Our target is a bacterial holo-[acyl-carrier-protein] synthase, the enzyme that attaches a phosphopantetheine arm to acyl carrier protein.

Here is its sequence: MVFGIGTDIIEIQRVEEKLRRTKGLKKRIFTPREIAYCESKAKSAQHFAARFAAKEAFLKAIGTGWRGGYRFVDIEILNNEQGKPELLLQGKVKSFCEENGITGFHVSLSHIKELAKAVVVLEKH

We start from this three-helix, 65-residue minibinder: DDYEEKFEILEKRAKKLQEKYGQPGLSAEIVLTKLFMSFGLEEENAFDPEVIEKSFEKFIEEIKQ

Backbone model:
């Protein structure tokens, strides 16, 4: 059963500029593993933007994501062995999902030119 | 390199704005990050009380939709 769905679309260049201009912001949003992955890519900005969009989409899918003391770093997006992005949860957001029987976590990332997009679907049984 | 102290100050201000606008329980870290990323807050103007309040109002308008 679908618990929630969220989507987000953001401008890649705007994300790049914000991360560059506000020191400390990158580490408040992204885990060390996400930073290492994104910075290993030639077009790092689109990978950062897609992951930020995914975190936003996840918070929207929860429906109460602005509340509850969650952190962006507790919503990690990493590629599996086949290169598919997967959601990995920690902290209070993980506890929330466990307490509410949310057991299915689906994310899809896309980009075109200047935009990055993410879709998150959360399943409850 | 005192970004953690600056963020702590700004989070405290965002928490006071939650009370002012009747929006208890907002995650201060999430909200402040969103103000920087999406609602016009910038490092050079974030400590201006009018700027952070305007940014917060835009955020509240967005989440009411």
């Amino acid at each position: 059963m679908v618990f929630g769905i969220g989507t987000d679309i953001i401008e890649i260049q705007r994300v790049e500029e914000k991360l560059r201009r506000t020191k400390g912001l990158k580490k408040r949003i992204f885990t060390p593993r996400e930073i290492a992955y994104c910075e290993s890519k030639a077009k790092s900005a689109q990978h950062f933007a897609a992951r930020f969009a995914a975190k936003e989409a996840f918070l929207k899918a929860i429906g109460t994501g602005w509340r509850g003391g969650y952190r962006f770093v507790d919503i990690e997006i990493l590629n599996n062995e086949q290169g598919k992005p997967e959601l990995l949860l920690q902290g209070k957001v993980k506890s929330f999902c466990e307490e509410n029987g949310i057991t299915g976590f689906h994310v899809s990332l896309s980009h075109i030119k200047e935009l990055a997009k993410a879709v998150v679907v959360l399943e409850k049984h | 390199d005192d970004y953690e102290e600056k963020f702590e100050i700004l989070e405290k201000r965002a928490k006071k704005l939650q009370e002012k606008y009747g929006q208890p329980g907002l995650s201060a870290e999430i909200v402040l990050t969103k103000l920087f990323m999406s609602f016009g807050l910038e490092e050079e103007n974030a400590f201006d009380p009018e700027v952070i309040e305007k940014s917060f109002e835009k955020f509240i308008e967005e989440i009411k939709q």

The site on the target is a hydrophobic patch, including L25, I29, F52 and F72, with the basic residues K18, R21 and R28 around it and a loop from G65 to R71 alongside. The binder lays its second helix across the patch. Every structure and binding effect you will meet here is computed, not measured. Each step edits the running best, initially the starting design.

We begin with L41M. The binder's L41, in the loop after helix 2, hydrogen-bonds through its backbone to the target's K18. Relative to the running best, predicted binding deteriorates. That bond survives, but the binder's distant E11 loses its salt bridge to the target's R28. Perhaps the leucine helps position the binder; the local contacts don't explain it.

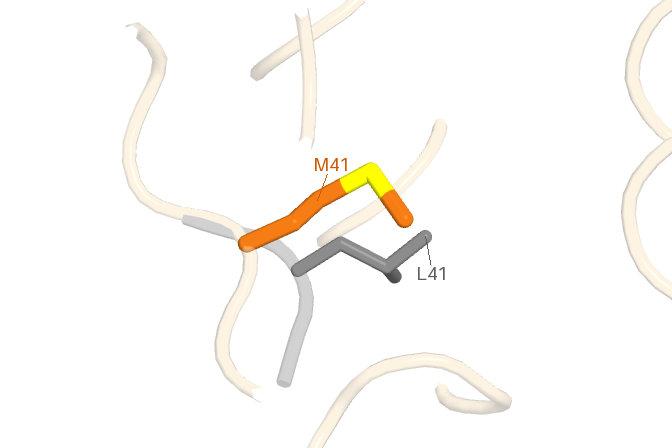
L41M, with no target residue near enough to draw; in these close-ups the old side chain is gray, the new one orange and the target blue. These views use one predicted model apiece and draw its polar contacts as dashes; the text follows the consensus of the predictions, so the two can differ.

Next is S27Q. The binder's S27, just before helix 2, hydrogen-bonds to the backbone of the target's W66, G68, G69 and Y70. If glutamine goes here, the target is predicted to find a far looser partner. No reliable complex emerges. A short hydroxyl can nestle among backbone groups, and glutamine is probably too long.

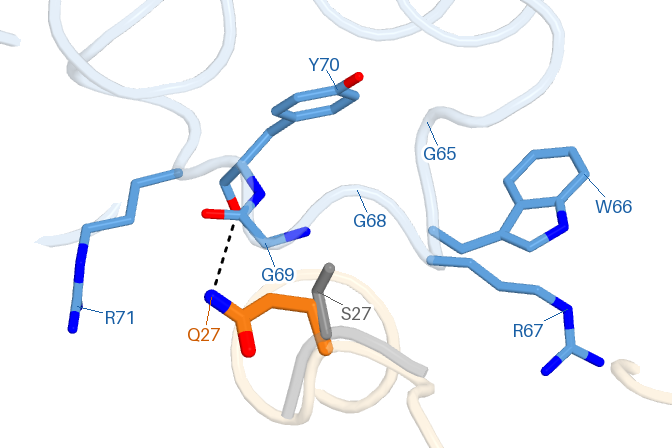
S27Q beside the target's loop from G65 to R71.

Now take Y3L+L26F+M37F+E42F. These binder residues meet, respectively, the target's K23; W66 and R67; V15, K18, L25, I29 and F52; and R21. With these edits, predicted binding weakens sharply. The binder's placement becomes uncertain. A rigid ring may not fit where flexible methionine did, but we cannot single out one edit.

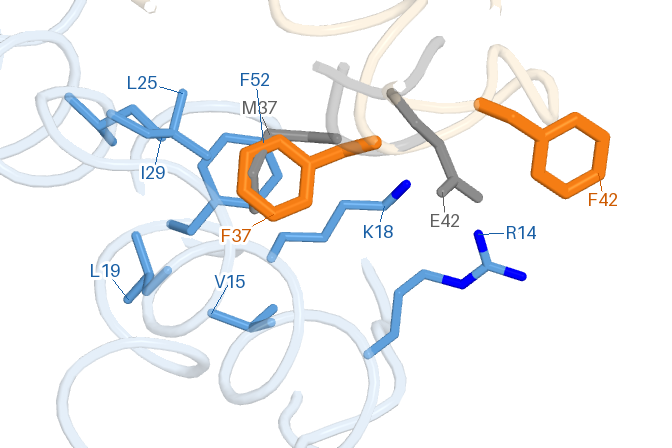
M37F and E42F, shown with the target's R14, V15, K18, L25, I29 and F52.

In F36M, we replace a helix 2 ring that rests on the target's T22 and L25 while its backbone bonds to K18. We mark this edit as reducing predicted affinity. Methionine keeps the backbone bond but loses both packing contacts, suggesting that this spot needs the ring's broad face.

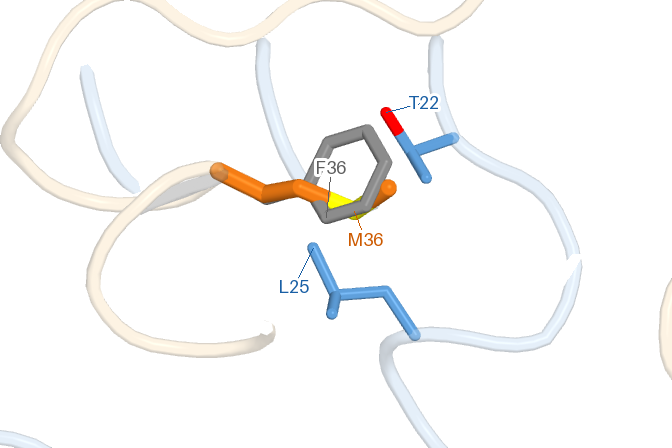
F36M next to the target's T22 and L25.

Consider Y3E+T33M+F36E+E42W. The binder's Y3 touches the target's K23, T33 its I29 and F72, F36 its T22 and L25, and E42 its R21. Against the running best, computed binding deteriorates badly. There is no dependable structure to inspect. Putting a charge in place of the binder's F36 is one plausible cause among four.

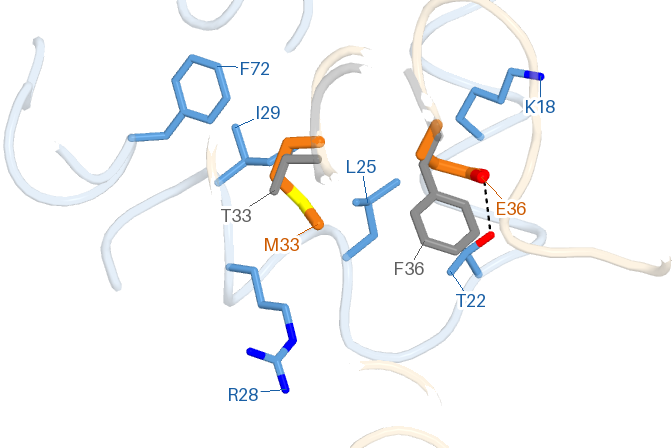
T33M and F36E among the target's K18, T22, L25, R28, I29 and F72.

Then comes Y3V+P24V+E42Q+E43G. The binder's Y3 lies against the target's K23, P24 makes a backbone bond to its R67, E42 pairs with its R21, and E43 only grazes it. Built this way, the binder is expected to be a looser partner. The new V3 touches the target's K23 and G24, V24 keeps the backbone bond, Q42 hydrogen-bonds to R21, and G43 has no lasting contact. The binder's E11 again loses its salt bridge. Removing proline and adding glycine may loosen the loops, though neither is tested alone.

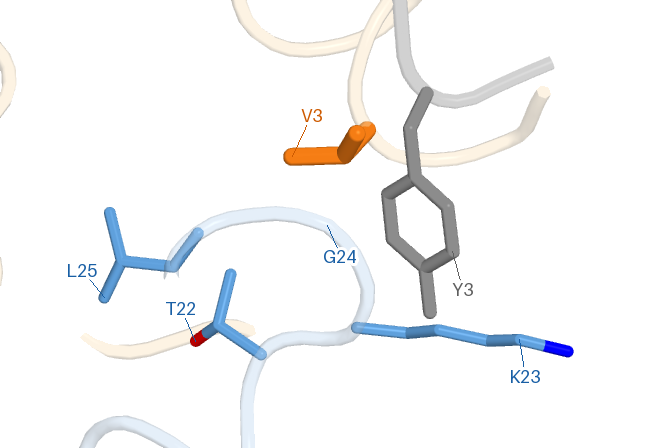
Y3V near the target's T22, K23, G24 and L25.

We turn to T33K+S38D+L41F. The binder's T33 sits on the target's I29 and F72, S38 makes no regular contact, and L41 bonds to the target's K18. With this trio, modelled binding weakens greatly. The complex cannot be placed reliably. Burying lysine in a hydrophobic patch should be costly, but the other edits may contribute.

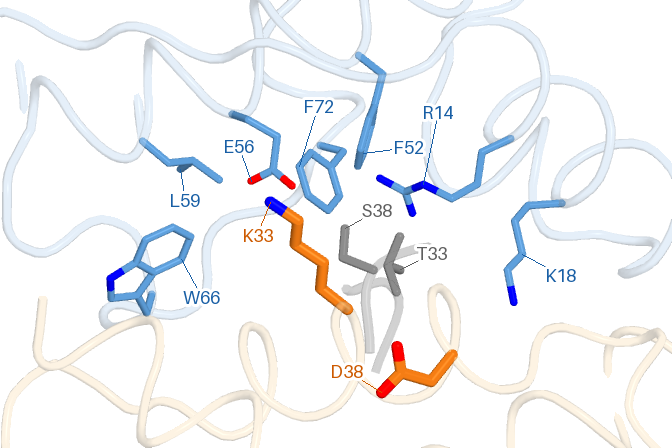
T33K and S38D laid onto the earlier design's pose, with target residues including R14, F52, E56 and F72.

Next, A28V+K34H+S38F+E43D. Of these binder residues, only K34 is firmly engaged, forming a salt bridge with the target's E56 and leaning on W66. This set counts as strongly affinity-reducing in the prediction. No trustworthy arrangement appears. Histidine, shorter and mostly uncharged, would probably give up that bridge, although its share of the loss is unknown.

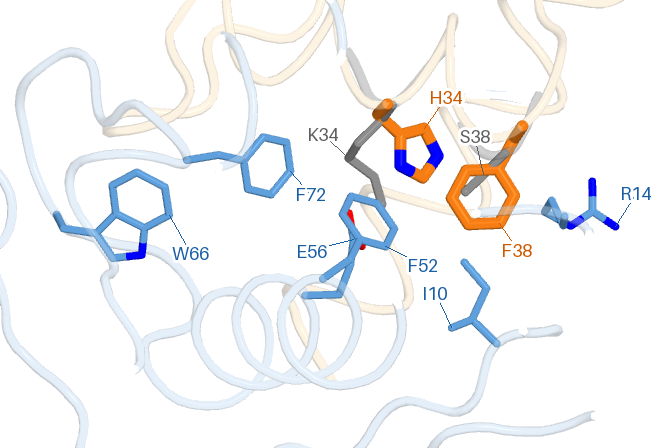
S38F and K34H with the target's I10, R14, F52, E56, W66 and F72.

E42R reverses the charge of a binder loop residue that pairs with the target's R21. Relative to the running best, predicted binding persists about unchanged, and the edit is not kept. Two positive charges now sit close together, and the binder's F36 loses its backbone bond to the target's K18. The original pair apparently contributes little, perhaps because water screens it.

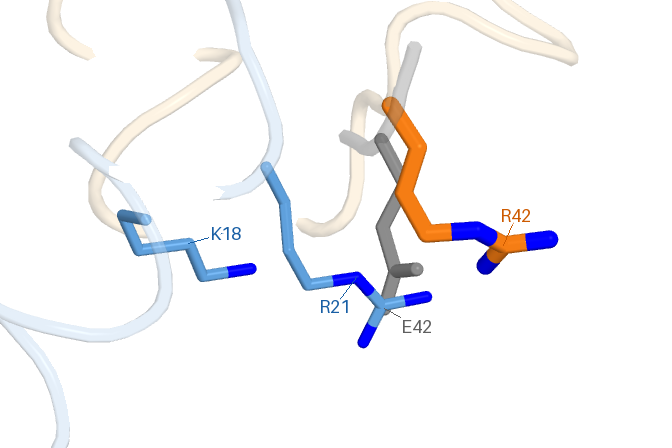
E42R beside the target's K18 and R21.

Now we try L41F alone, at the binder position whose backbone bonds to the target's K18. If this ring is introduced, we expect a much looser partner. No credible complex forms, so this edit could by itself account for the result of T33K+S38D+L41F. Since methionine also fares worse, leucine's shape may matter to the binder's loop.

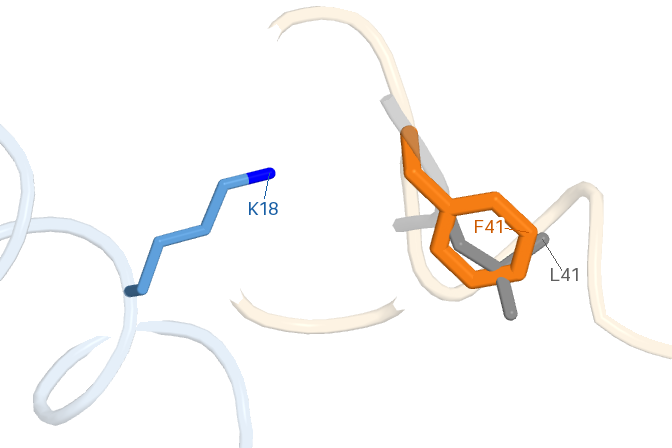
L41F near the target's K18.

G25E adds a side chain to a binder loop position that just brushes the target's W66, R67 and G68. With G25E, predicted binding improves, and this becomes the running best. The glutamate lies along the target's R67, forms a salt bridge with it, and bonds backbone to backbone with G68. That likely outweighs two losses: the binder's P24 bond to the target's R67, and its E44 bridge to the target's R21.

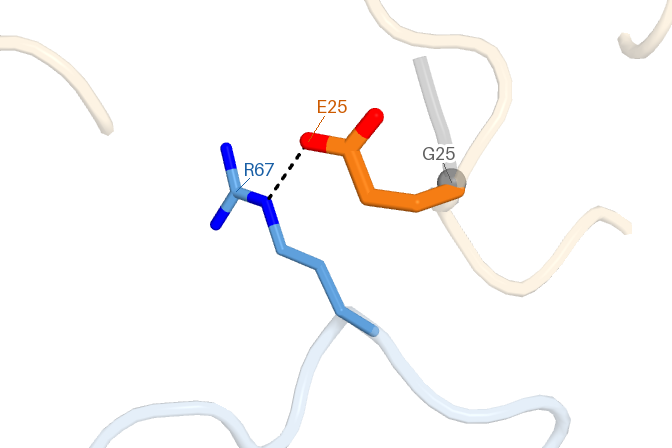
G25E and the target's R67.

On that background comes Y3D+E25D+T33V. The binder's Y3 touches the target's K23, E25 pairs with its R67, and T33 sits on its I29 and F72. We note this set as enhancing predicted affinity, and all three edits carry forward. D3 now also reaches the target's G24, D25 retains the glutamate's contacts, and V33 adds the target's L25. Swapping threonine's hydroxyl for a methyl plausibly suits the hydrophobic patch, but the credit belongs to the group.

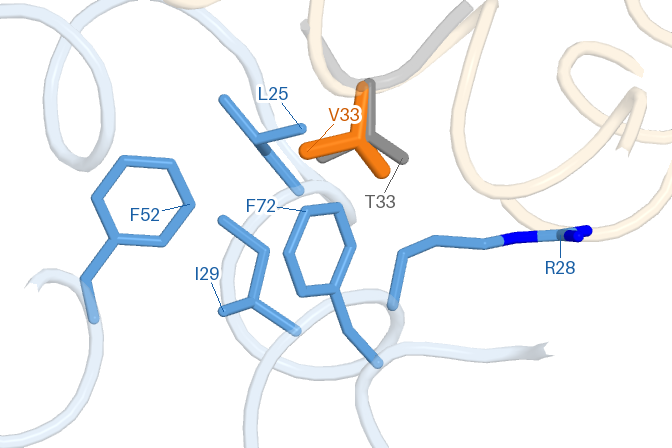
T33V among the target's L25, R28, I29, F52 and F72.

Next is D1Y+E4L+E43K+F59Q. The binder's D1 skims the target's K27, E4 has a backbone bond with its R28, E43 now contacts its T22 and K23, and F59 leans on its W66. Compared with the running best, computed binding deteriorates steeply. The docking becomes unreliable. Losing three acids near a basic surface could be responsible, as could losing a ring from helix 3.

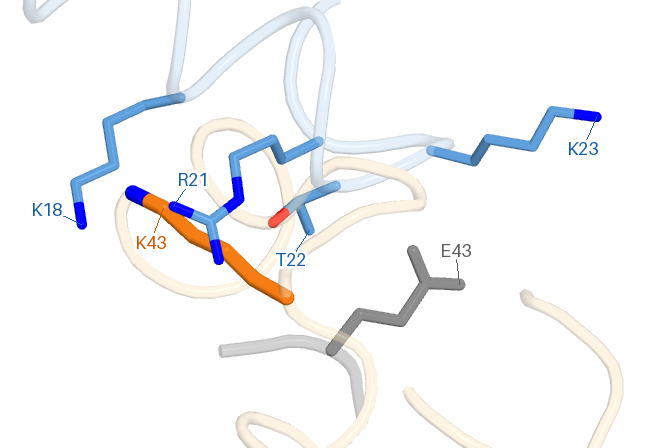
E43K laid onto the earlier design's pose, near the target's K18, R21, T22 and K23.

F7E changes a helix 1 residue that covers the target's G24, L25 and R28. Given this edit, the target is predicted to find a looser partner. The glutamate hardly reaches the target's R28, and the binder's E11 loses its bridge to that arginine. Nonpolar cover seems more useful here than an opposite charge.

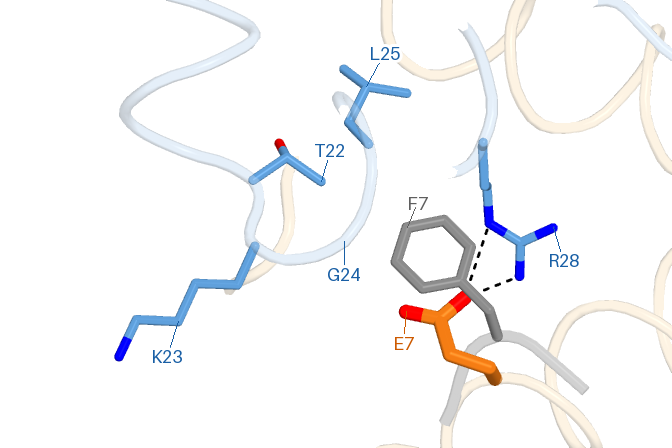
F7E facing the target's T22 to L25 and R28.

Now F7L+F59I+Q65W. The binder's F7 covers that same stretch, F59 touches the target's W66, and Q65 is free of lasting contacts. With these edits, modelled binding holds roughly steady, and the running best stays. L7 still meets the target's G24 and R28, I59 still meets its W66, and W65 remains unengaged. In this combination, smaller hydrophobic side chains apparently stand in for both rings.

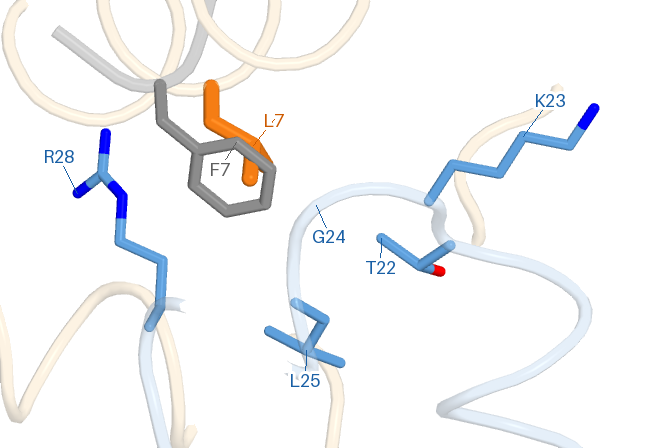
F7L facing the target's T22 to L25 and R28.

Take L26V+E29S+E43S+I63F. The binder's L26 lies on the target's W66 and R67, E29 on its R71, E43 on its T22, and I63 on its W66. The prediction labels this set strongly affinity-reducing. V26 loses the target's R67, S29 scarcely reaches its R71, S43 bonds to its R21 backbone, and F63 keeps its W66. The binder's Q23 and D25 also lose their bonds to the target's R67, so a weakened hold on that loop is a likely explanation.

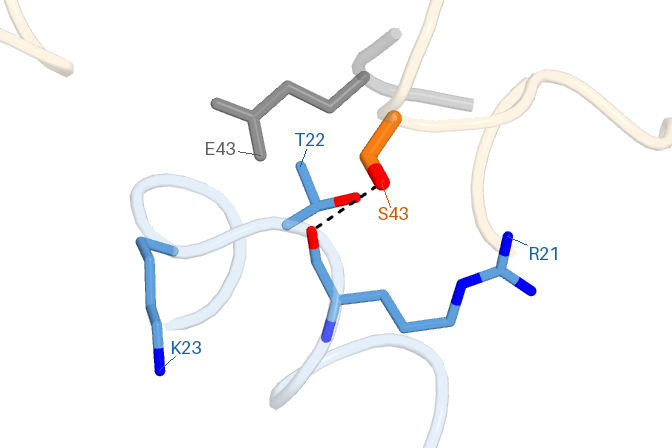
E43S beside the target's R21, T22 and K23.

Then we have D25E+E29S+S38F+E43L. The binder's D25 pairs with the target's R67, E29 touches its R71, S38 has no steady partner, and E43 contacts its T22 and K23. Relative to the running best, predicted binding improves, and all four edits are kept. E25 preserves the salt bridge, S29 touches the target's R71, and L43 makes little contact. F38 gains the target's I10, R14 and F52, and that added packing may drive the gain, though nothing isolates it. Notice that E29S and S38F both appeared in sets that fared far worse: a group's result need not apply to each member.

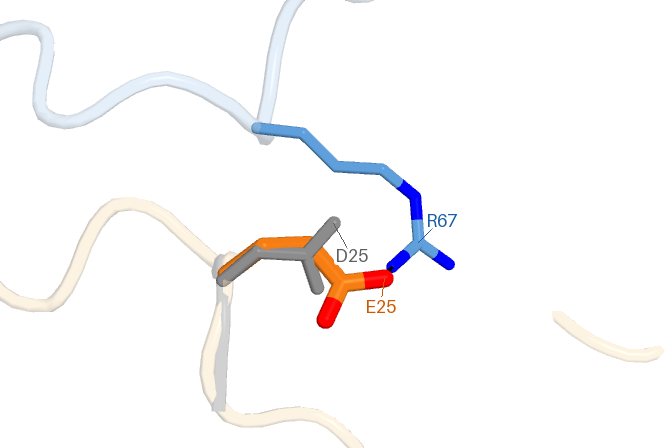
D25E and the target's R67.

F47G removes a binder loop side chain with no persistent target contact. If glycine takes its place, the binder is expected to be a looser partner. G47 makes no contact either, yet the target's K23, R28 and R71 lose contacts with the binder's D3, E11 and S29. The ring probably supports the binder's own fold.

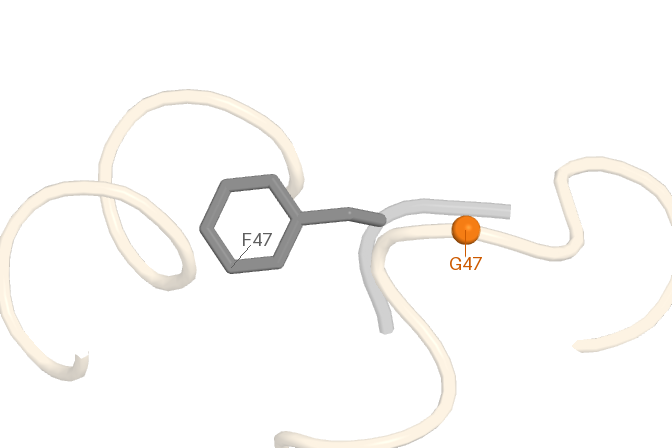
F47G, with no target residue close enough to draw.

Now consider S29Q+V33E+I63Y. The binder's S29 touches the target's R71, V33 its L25, I29 and F72, and I63 its W66. With these edits, predicted binding weakens drastically. All three keep their partners, and E33 even gains a salt bridge to the target's R28, but the binder's S27 loses hydrogen bonds to the target's W66 and G69. Burying a carboxylate may cost more than the bridge repays, though the other edits could share the blame.

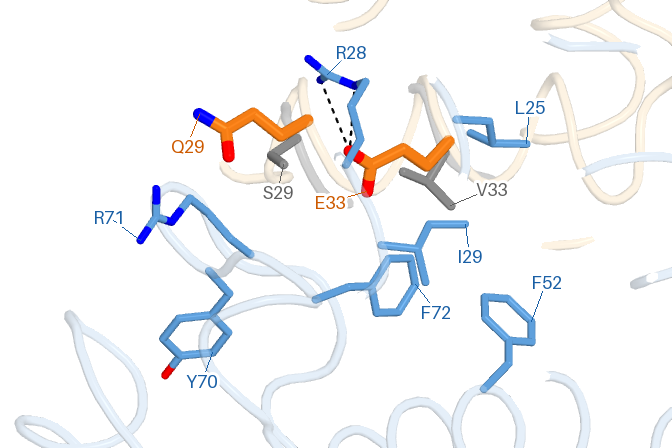
V33E and S29Q with the target's L25, R28, I29, F52, Y70, R71 and F72.

The overall best therefore carries Y3D+G25E+E29S+T33V+S38F+E43L. It is predicted to bind far better than the start, with a confidently modelled interface.

Its sequence is: DDDEEKFEILEKRAKKLQEKYGQPELSASIVLVKLFMFFGLELENAFDPEVIEKSFEKFIEEIKQ

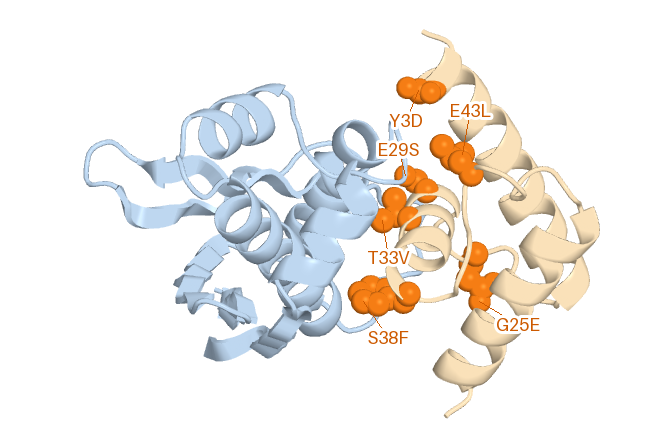
The final complex, with the target pale blue, the binder pale orange and the side chains that differ from the start as orange spheres.

So what does this target want? The predictions favor a hydrophobic face on the binder's helix 2: I30, V33, a ring at 36, M37 and, on evidence from a combined edit, F38, with K34 reaching the target's E56. Against the target's W66 to Y70 loop, they favor a small serine at binder position 27, leucine at 26, and an acid at 25 to pair with the target's R67. Binder position 7 should stay hydrophobic, while the charge at 42 appears negotiable.

They argue against lengthening the binder's S27, or replacing its L41 or F47, whose side chains seem to act indirectly. More tentatively, they discourage charges at binder positions 33 and 36, even where a salt bridge is on offer.